# Reading a charged helix: an antibody against a Dabb family protein

A lysine stands at the centre of this site, with glutamates close by, oily residues to one side and more positive charge to the other. The target is a Dabb family protein from Mycetocola, and the binder is an antibody Fv, a VH and a VL domain. Which side chains suit such a mixed surface?

Target sequence: MTVRHFVTWKLAAEDAATRAADAEGIRTNLEALVGVVPGLRALSVHANTLYPENNWDIILESELDDAEALAAYQVHPEHLKVVEYVKPRVTERASIDFAV

Starting design, the first reference: VH: EVKLHQSGAELVNPGASVKISCKAPGYTFGDDLMEWVKQRPGHGLEWIGEIFPEYGVTNYNEKFKDKATFTADTSSNTAYMQLSSLTSDDSAVYYCAKDLVQYWGQGTTVTVSS VL: DIELTQSPSSMYASLGERVTITCKASQDVKYMFNWFQQKPGKSPKTLIYHADNLQDGVPSRFSGSGSGQDYSLIISSLEFEDMGIYYCLQSFGSVSTFGGGTKLELK

Numbering runs sequentially along each chain shown. The central lysine is target Lys81. Glu78 and Glu84 are its acidic neighbours, Pro77 and Leu80 offer greasy contact, and Lys87 and Arg89 add positive charge. A second stretch, from Gly25 to Val36, lies mostly under VL.

All structures and effects here are computed from models and their interface scores; none was measured in an experiment. Each design is compared with the reference, the best design so far, and replaces it only if it is predicted to be better.

## Around the central lysine

In the starting model, VH Glu50 packs against target Lys81, VH Leu100 covers Lys81, Glu84 and Tyr85, and VH Asp99 sits near Glu84, negative beside negative. VL Lys30 packs on Thr28 and Asn29 and bonds to Asn29 through its backbone. Would you expect VH Glu50Asn, Asp99Tyr and Leu100Lys with VL Lys30His to help this binder engage the target?

No, together they are predicted to hinder engagement badly, and the reference stays. The model gives no reliable placement, so new contacts can't be read. One plausible factor is that Asn50 lacks the negative charge that suits Lys81.

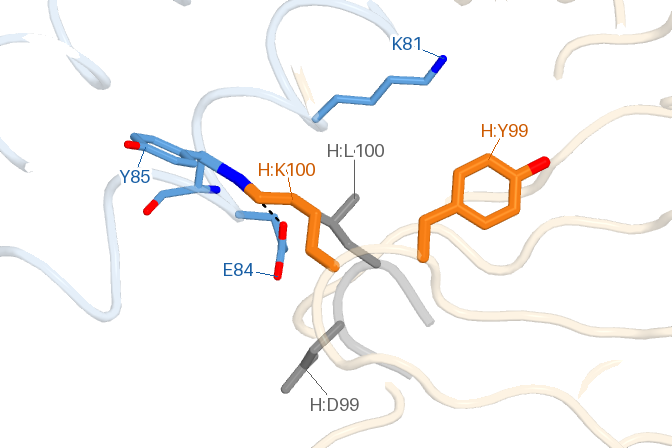
VH Leu100Lys and Asp99Tyr near target Lys81, Glu84 and Tyr85, with old side chains in gray, new ones in orange and the target in blue. Dashes in these pictures mark polar contacts in a single prediction; only those that persist from model to model count as bonds in the text.

The next design keeps the changes greasy. VH Tyr55 packs on target Val75 and Leu80, while VH Leu100 has the contacts just described. Is complex formation favoured or disfavoured by VH Tyr55Phe with Leu100Ile?

Disfavoured, by a wide predicted margin, so the reference is unchanged. Again there is no dependable pose to explain it. Both swaps look mild: one removes a hydroxyl, the other changes the shape of an oily side chain. Perhaps shape matters here as well as greasiness.

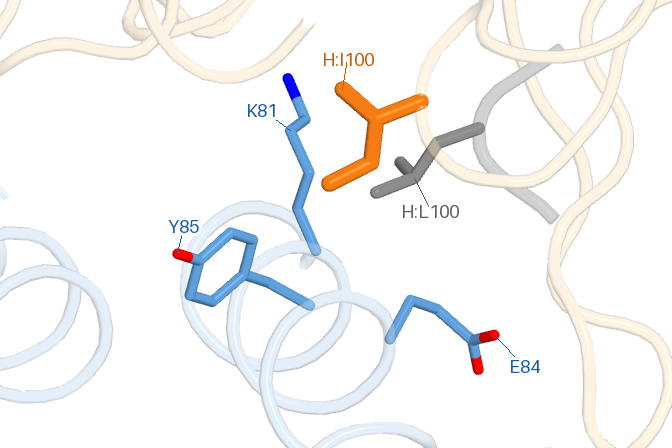
VH Leu100Ile beside target Lys81, Glu84 and Tyr85.

## CDR-H1, CDR-H2 and the light-chain loops

VH Leu33 rests on target Glu84, and VL Met32 packs on Asn29 and Tyr85. What's the effect of VH Leu33Lys with VL Met32Asn on binding?

Negative, and strongly so in the prediction; the reference holds. The new contacts are too uncertain to describe. Lys33 might have been drawn to Glu84, but Asn32 is shorter and more polar than methionine, which probably means poorer cover for Tyr85.

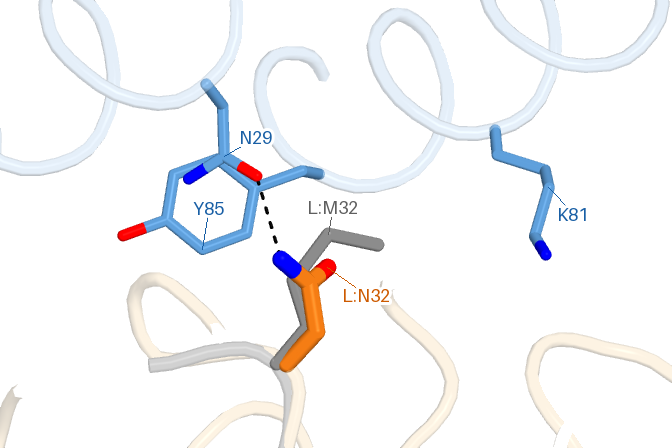
VL Met32Asn with target Asn29, Lys81 and Tyr85.

VH Phe52 packs on target Leu80, and VL Ser96 hydrogen-bonds to Lys81. Would VH Phe52Leu and VL Ser96Arg help the binder engage?

No, the pair is expected to hinder it severely, and the reference remains. No trustworthy pose emerges. A likely contributor is Arg96, which brings positive charge to a spot that faced the positive Lys81.

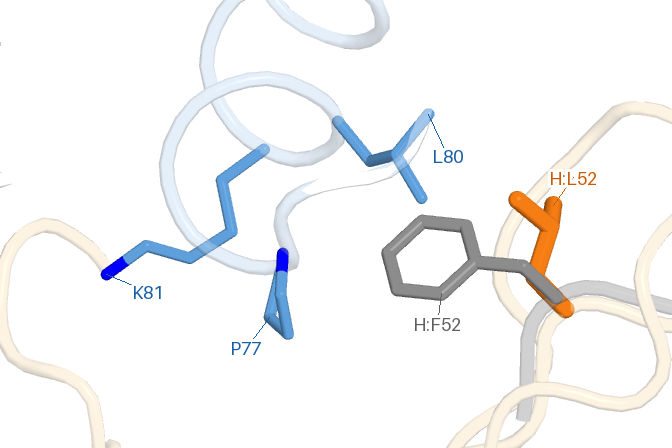
VH Phe52Leu near target Pro77, Leu80 and Lys81.

VL Lys30 packs on target Thr28 and Asn29 and makes a backbone hydrogen bond to Asn29. VL Gly93, with no side chain, bonds to Lys81 through its backbone. Is the complex favoured or disfavoured by VL Lys30Arg with Gly93Arg?

Favoured: the design is predicted to be better and becomes the reference. Arg30 keeps the old contacts and adds a hydrogen bond to Thr28; Arg93 keeps its backbone bond. Elsewhere, VH Glu50 gains a salt bridge with Lys81 and VL Ser94 a hydrogen bond to Glu78, while VL Asn53 and Ser91 each lose a bond. Arginine's extra capacity for hydrogen bonding may help at position 30, but the two swaps can't be separated.

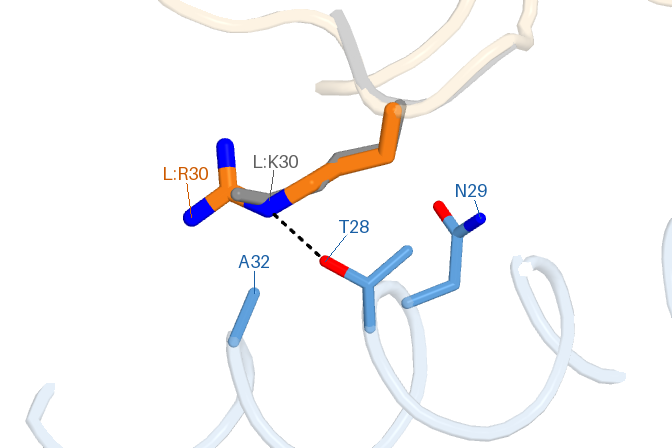
VL Lys30Arg at target Thr28, Asn29 and Ala32.

## CDR-H1 and its surroundings

VH Asp32 has mixed company: a salt bridge with target Lys87, but like charge near Glu84. VH Met34 and VL Asp52 have no steady target contact, and VL Val95 only grazes Lys81. What is the effect of VH Asp32Asn and Met34Arg with VL Asp52His and Val95Pro?

Positive, according to the prediction, and this design is the new reference. Yet none of the four new residues holds a steady target contact. Around them, VL Met32 now packs on Lys81, Asn53 bonds to Arg89 and Arg93 packs on Val36, while three VL bonds to Lys81 disappear. Asn32 may ease the repulsion from Glu84, though the contacts don't settle which swap matters.

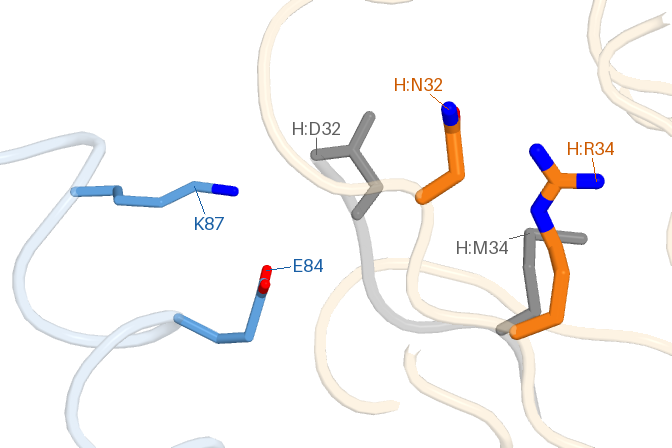
VH Asp32Asn and Met34Arg near target Glu84 and Lys87.

## The oily patch and the light-chain edge

VH Tyr55 still packs on target Val75 and Leu80, and VL Tyr31 packs on Gly25 and Thr28. Would you expect VH Tyr55Trp with VL Tyr31Glu to help?

No, the model expects a large loss, so the reference stands. Trp55 keeps both of tyrosine's contacts, but Glu31 holds none. VL Arg30 also loses its bond to Thr28, and Met32 its packing on Lys81. Losing the aromatic ring at VL position 31 is a plausible cause, though not an isolated one.

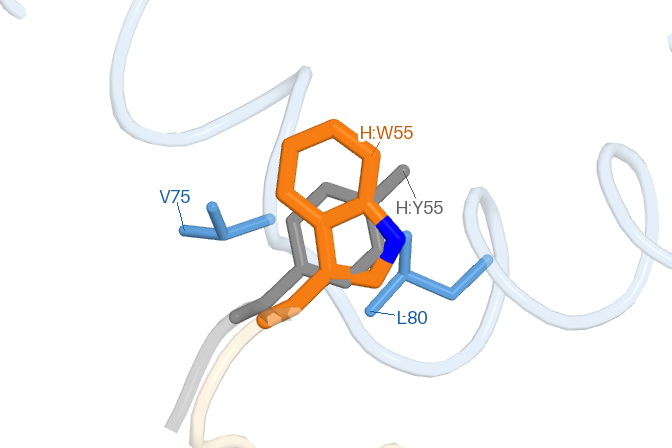
VH Tyr55Trp against target Val75 and Leu80.

In the reference, VH Asp31 has a salt bridge with target Lys87 but lies near Glu84, and VH Leu100 packs on Lys81 and Glu84. VL Arg30 grips Thr28 and Asn29, and Met32 packs on Asn29, Lys81 and Tyr85. Is complex formation favoured or disfavoured by VH Asp31Phe and Leu100Ile with VL Arg30Gly and Met32Phe?

Disfavoured, heavily, in the prediction; the reference is kept. Ile100 retains leucine's contacts, and Phe32 even adds Val82. Phe31 packs on Glu84 but gives up the salt bridge, and Gly30 touches nothing steadily. With no side chain, glycine can't replace what Arg30 did, which may account for part of the loss.

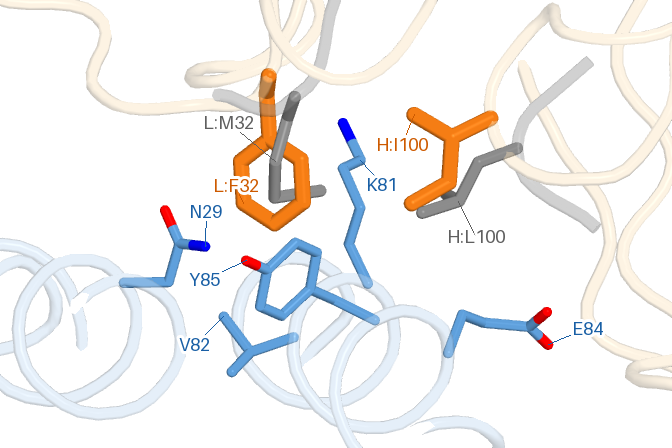
VL Met32Phe and VH Leu100Ile around target Asn29, Lys81, Val82, Glu84 and Tyr85.

VL Ser94 is small but busy: its backbone bonds to target Glu78, and its side chain to Glu78 and Lys81. VH Tyr55 is still on Val75 and Leu80. What's the effect of VH Tyr55Gln with VL Ser94Tyr?

Negative, with a large predicted drop, and the reference doesn't move. Tyr94 packs on Pro77, Glu78 and Lys81 and bonds to the backbone of Pro77, but Gln55 keeps only Leu80. Nearby, VH Glu50 loses its salt bridge with Lys81, and VL Arg93 its packing on Val36. The bulk of Tyr94 may disturb its neighbours more than its own contacts repay.

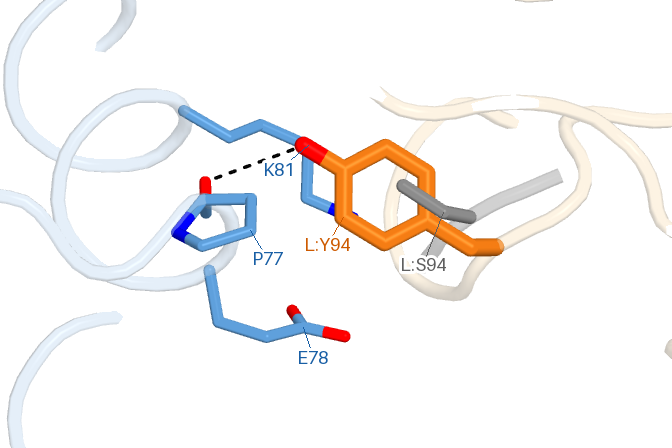
VL Ser94Tyr with target Pro77, Glu78 and Lys81.

VH Glu50 forms a salt bridge with target Lys81. VL Arg93 forms one with Glu78, packs on Glu78 and Val36, and bonds to the backbone of Ala32. Should VH Glu50Gln with VL Arg93Tyr help engagement?

No, engagement is predicted to suffer greatly, and the reference stays put. Gln50 still packs on Lys81, but Tyr93 merely brushes it. Each swap discards a charge that was paired with its opposite, a likely reason for the loss.

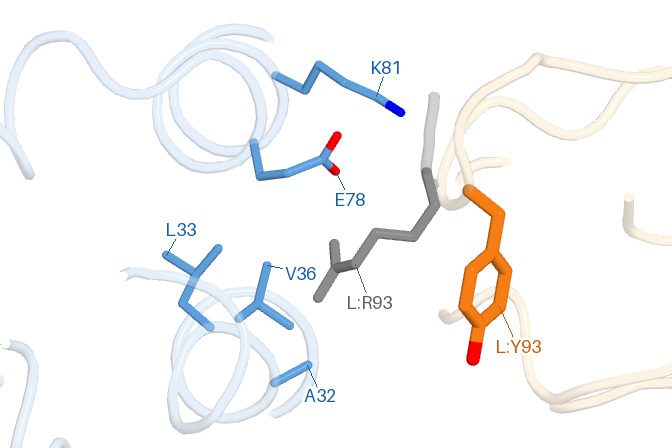
VL Arg93Tyr near target Ala32, Leu33, Val36, Glu78 and Lys81.

## CDR-H1 beside the glutamate

VH Leu33 packs on target Glu84, while VL Gln55 has no steady target contact. Does VH Leu33Val with VL Gln55Ala favour or disfavour the complex?

It favours it: the prediction improves, and this design is the new reference. Val33 still packs on Glu84 and adds a backbone hydrogen bond to it. VH Phe52 gains packing on Pro77, and VH Glu54 a salt bridge with Lys87. The smaller valine may let the loop settle closer; Ala55 makes no steady contact, though its share is untested.

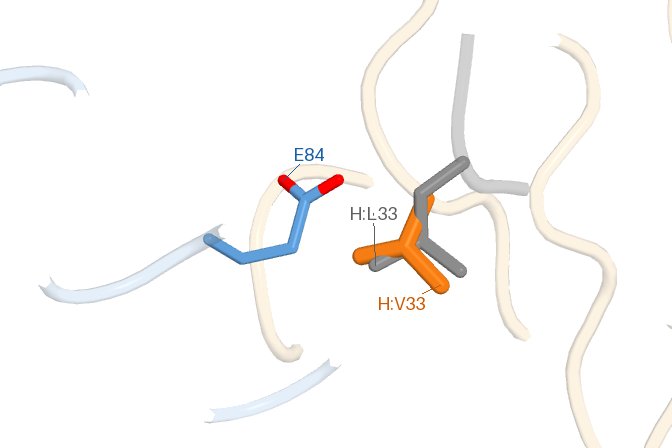
VH Leu33Val at target Glu84.

## Both chains across the helix

VH Glu50 is paired with target Lys81, and VH Phe52 now packs on Pro77, Leu80 and Lys81. VL Ser91 grazes Lys81, and Phe92 packs on Ala32. What's the effect of VH Glu50Gln and Phe52Val with VL Ser91Asp and Phe92Tyr?

Negative, by a large predicted margin; the reference remains. The pose is too uncertain to show new contacts. Asp91 offers Lys81 a negative charge, but Gln50 removes one, and Val52 is much smaller than phenylalanine, so oily cover is probably lost.

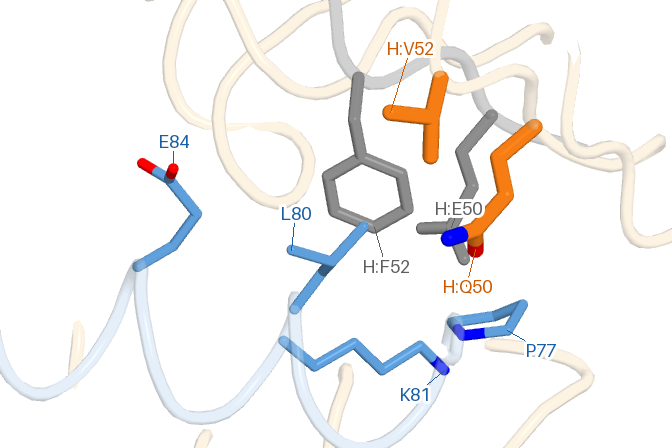
VH Phe52Val and Glu50Gln near target Pro77, Leu80, Lys81 and Glu84.

VH Glu54 is paired with target Lys87. VL Arg30 holds Thr28 and Asn29, Met32 packs on Asn29, Lys81 and Tyr85, and Arg93 reaches Ala32, Val36 and Glu78. Would VH Glu54Asp with VL Arg30Gly, Met32Phe and Arg93Thr help?

No, the four together are expected to be far worse, so the reference carries on. No clear pose survives to compare. Losing two arginines, one of them paired with Glu78, is a reasonable suspect.

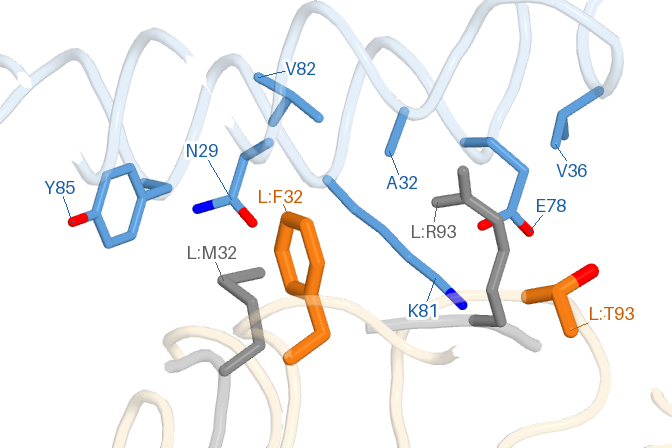
VL Arg93Thr and Met32Phe among target Asn29, Ala32, Val36, Glu78, Lys81, Val82 and Tyr85.

VH Leu100 packs on target Lys81 and Glu84, VL Ser94 bonds to Glu78 and Lys81, and VL Arg30 and Met32 are as before. Is binding favoured or disfavoured by VH Leu100Ile with VL Arg30Gly, Met32Phe and Ser94Ile?

Disfavoured, and strongly, in the model; the reference is untouched. The contacts can't be read with confidence. Isoleucine's side chain can't hydrogen-bond as serine's does, which may add to the loss of Arg30.

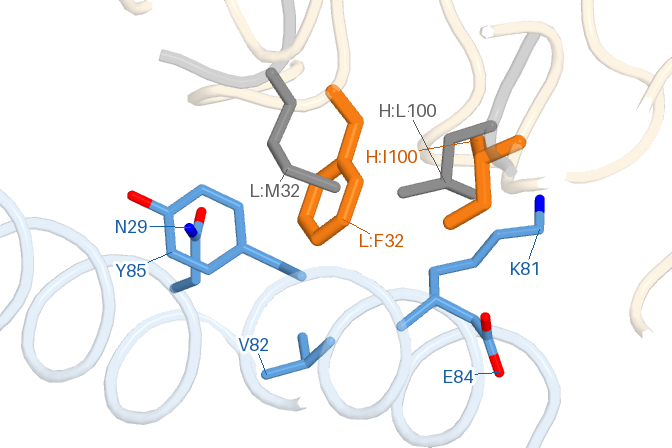
VL Met32Phe and VH Leu100Ile near target Asn29, Lys81, Val82, Glu84 and Tyr85.

In the reference, VH Asn32 hydrogen-bonds to target Lys87, and VH Val33 packs on and bonds to Glu84. VL Arg30 and Arg93 keep their contacts. What's the effect of restoring four starting residues, with VH Asn32Asp and Val33Leu and VL Arg30Lys and Arg93Gly?

Negative, with a large predicted fall, and the reference stays. Lys30 keeps the packing and backbone bond but not the bond to Thr28. Leu33 loses its backbone bond, Asp32 barely meets Glu84, and Gly93 hardly reaches Lys81. The salt bridges of VH Glu50 and Glu54 vanish too. Glycine's missing side chain, which leaves Glu78 unpaired with Arg93, probably contributes.

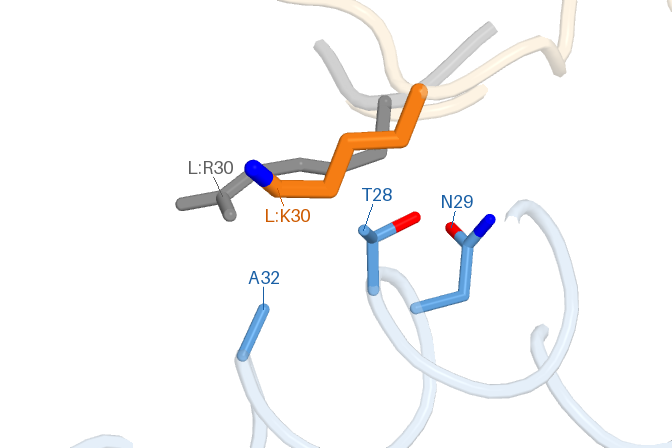
VL Arg30Lys at target Thr28, Asn29 and Ala32.

VL His50 packs on target Tyr85 and Arg89 and hydrogen-bonds to Arg89, while VL Arg93 pairs with Glu78. Would you expect VL His50Met with Arg93Lys to help, given that Lys93 keeps the positive charge?

No, a severe loss is predicted, and the reference is retained. Met50 packs only on Tyr85, and Lys93 barely touches Glu78. Charge alone seems not to be enough at position 93; arginine's larger, hydrogen-bonding head group may matter.

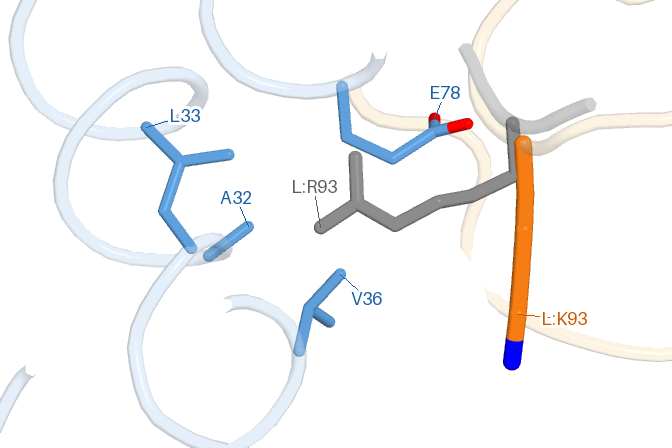
VL Arg93Lys near target Ala32, Leu33, Val36 and Glu78.

VH Glu50 is still paired with target Lys81, and VL Ser94 bonds to Glu78 and Lys81. Does VH Glu50Asp with VL Ser94Ile favour or disfavour the complex?

It disfavours it, again by a large predicted margin. Asp50 has no steady contact. Ile94 keeps its backbone bond to Glu78 and packs on Glu78 and Lys81, but loses the side-chain bonds. Aspartate has the right charge on a shorter side chain, so it may simply fall short of Lys81.

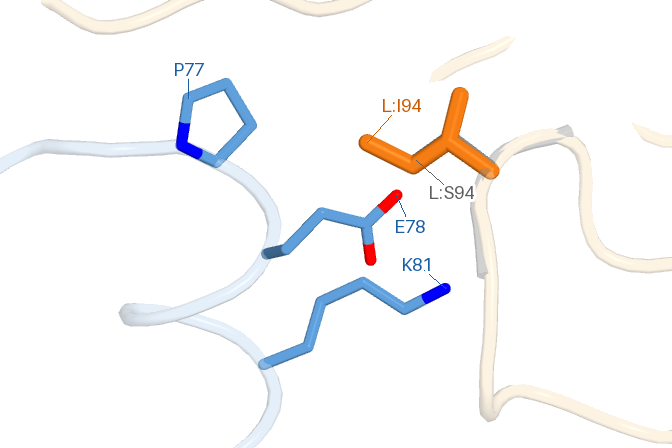
VL Ser94Ile with target Pro77, Glu78 and Lys81.

The reference therefore remains the design that gained VH Leu33Val and VL Gln55Ala, on top of the earlier accepted swaps. It is the overall best, predicted to be far better than the start.

Final design: VH: EVKLHQSGAELVNPGASVKISCKAPGYTFGDNVREWVKQRPGHGLEWIGEIFPEYGVTNYNEKFKDKATFTADTSSNTAYMQLSSLTSDDSAVYYCAKDLVQYWGQGTTVTVSS VL: DIELTQSPSSMYASLGERVTITCKASQDVRYMFNWFQQKPGKSPKTLIYHAHNLADGVPSRFSGSGSGQDYSLIISSLEFEDMGIYYCLQSFRSPSTFGGGTKLELK

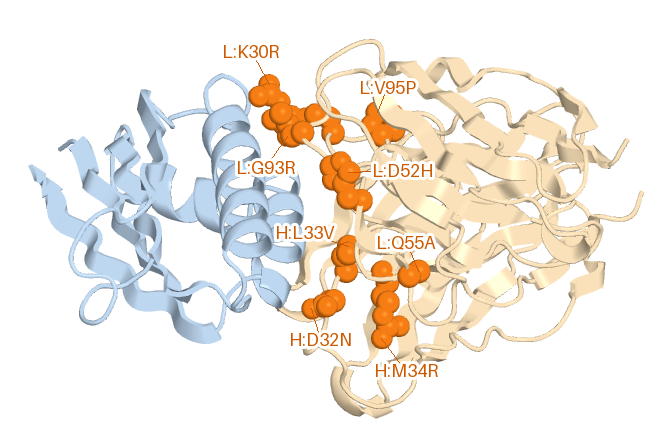
The whole final complex, with the target in pale blue, the binder in pale orange and the side chains that differ from the start as orange spheres.

## What this target wants from a binder

No swap was tried alone, so these lessons are leanings of the predictions, not proofs.

The predictions favour a long acidic side chain at VH 50 to meet target Lys81: designs with Asn, Gln or Asp there all fared far worse. Arginine at VL 93 suits Glu78, and Tyr, Thr, Lys and Gly each came with a large loss. Arginine also looks best at VL 30, beside Thr28 and Asn29, with glycine a poor substitute.

For the oily contacts, the predictions favour keeping VH Phe52 and Tyr55 over Pro77 and Leu80, VH Leu100 on Lys81 and Glu84, and VL Met32 by Tyr85. Even close relatives of these appeared only in designs that lost, sometimes with their contacts intact. VL 94 seems to want a small, polar serine, and VL 50 a histidine that can bond to Arg89.

Near Glu84, neutral Asn32 and compact Val33 in VH belong to the favoured design. What to avoid, on this evidence, is extra positive charge facing Lys81, lost charge partners for Lys81 or Glu78, and bulk at VL 94.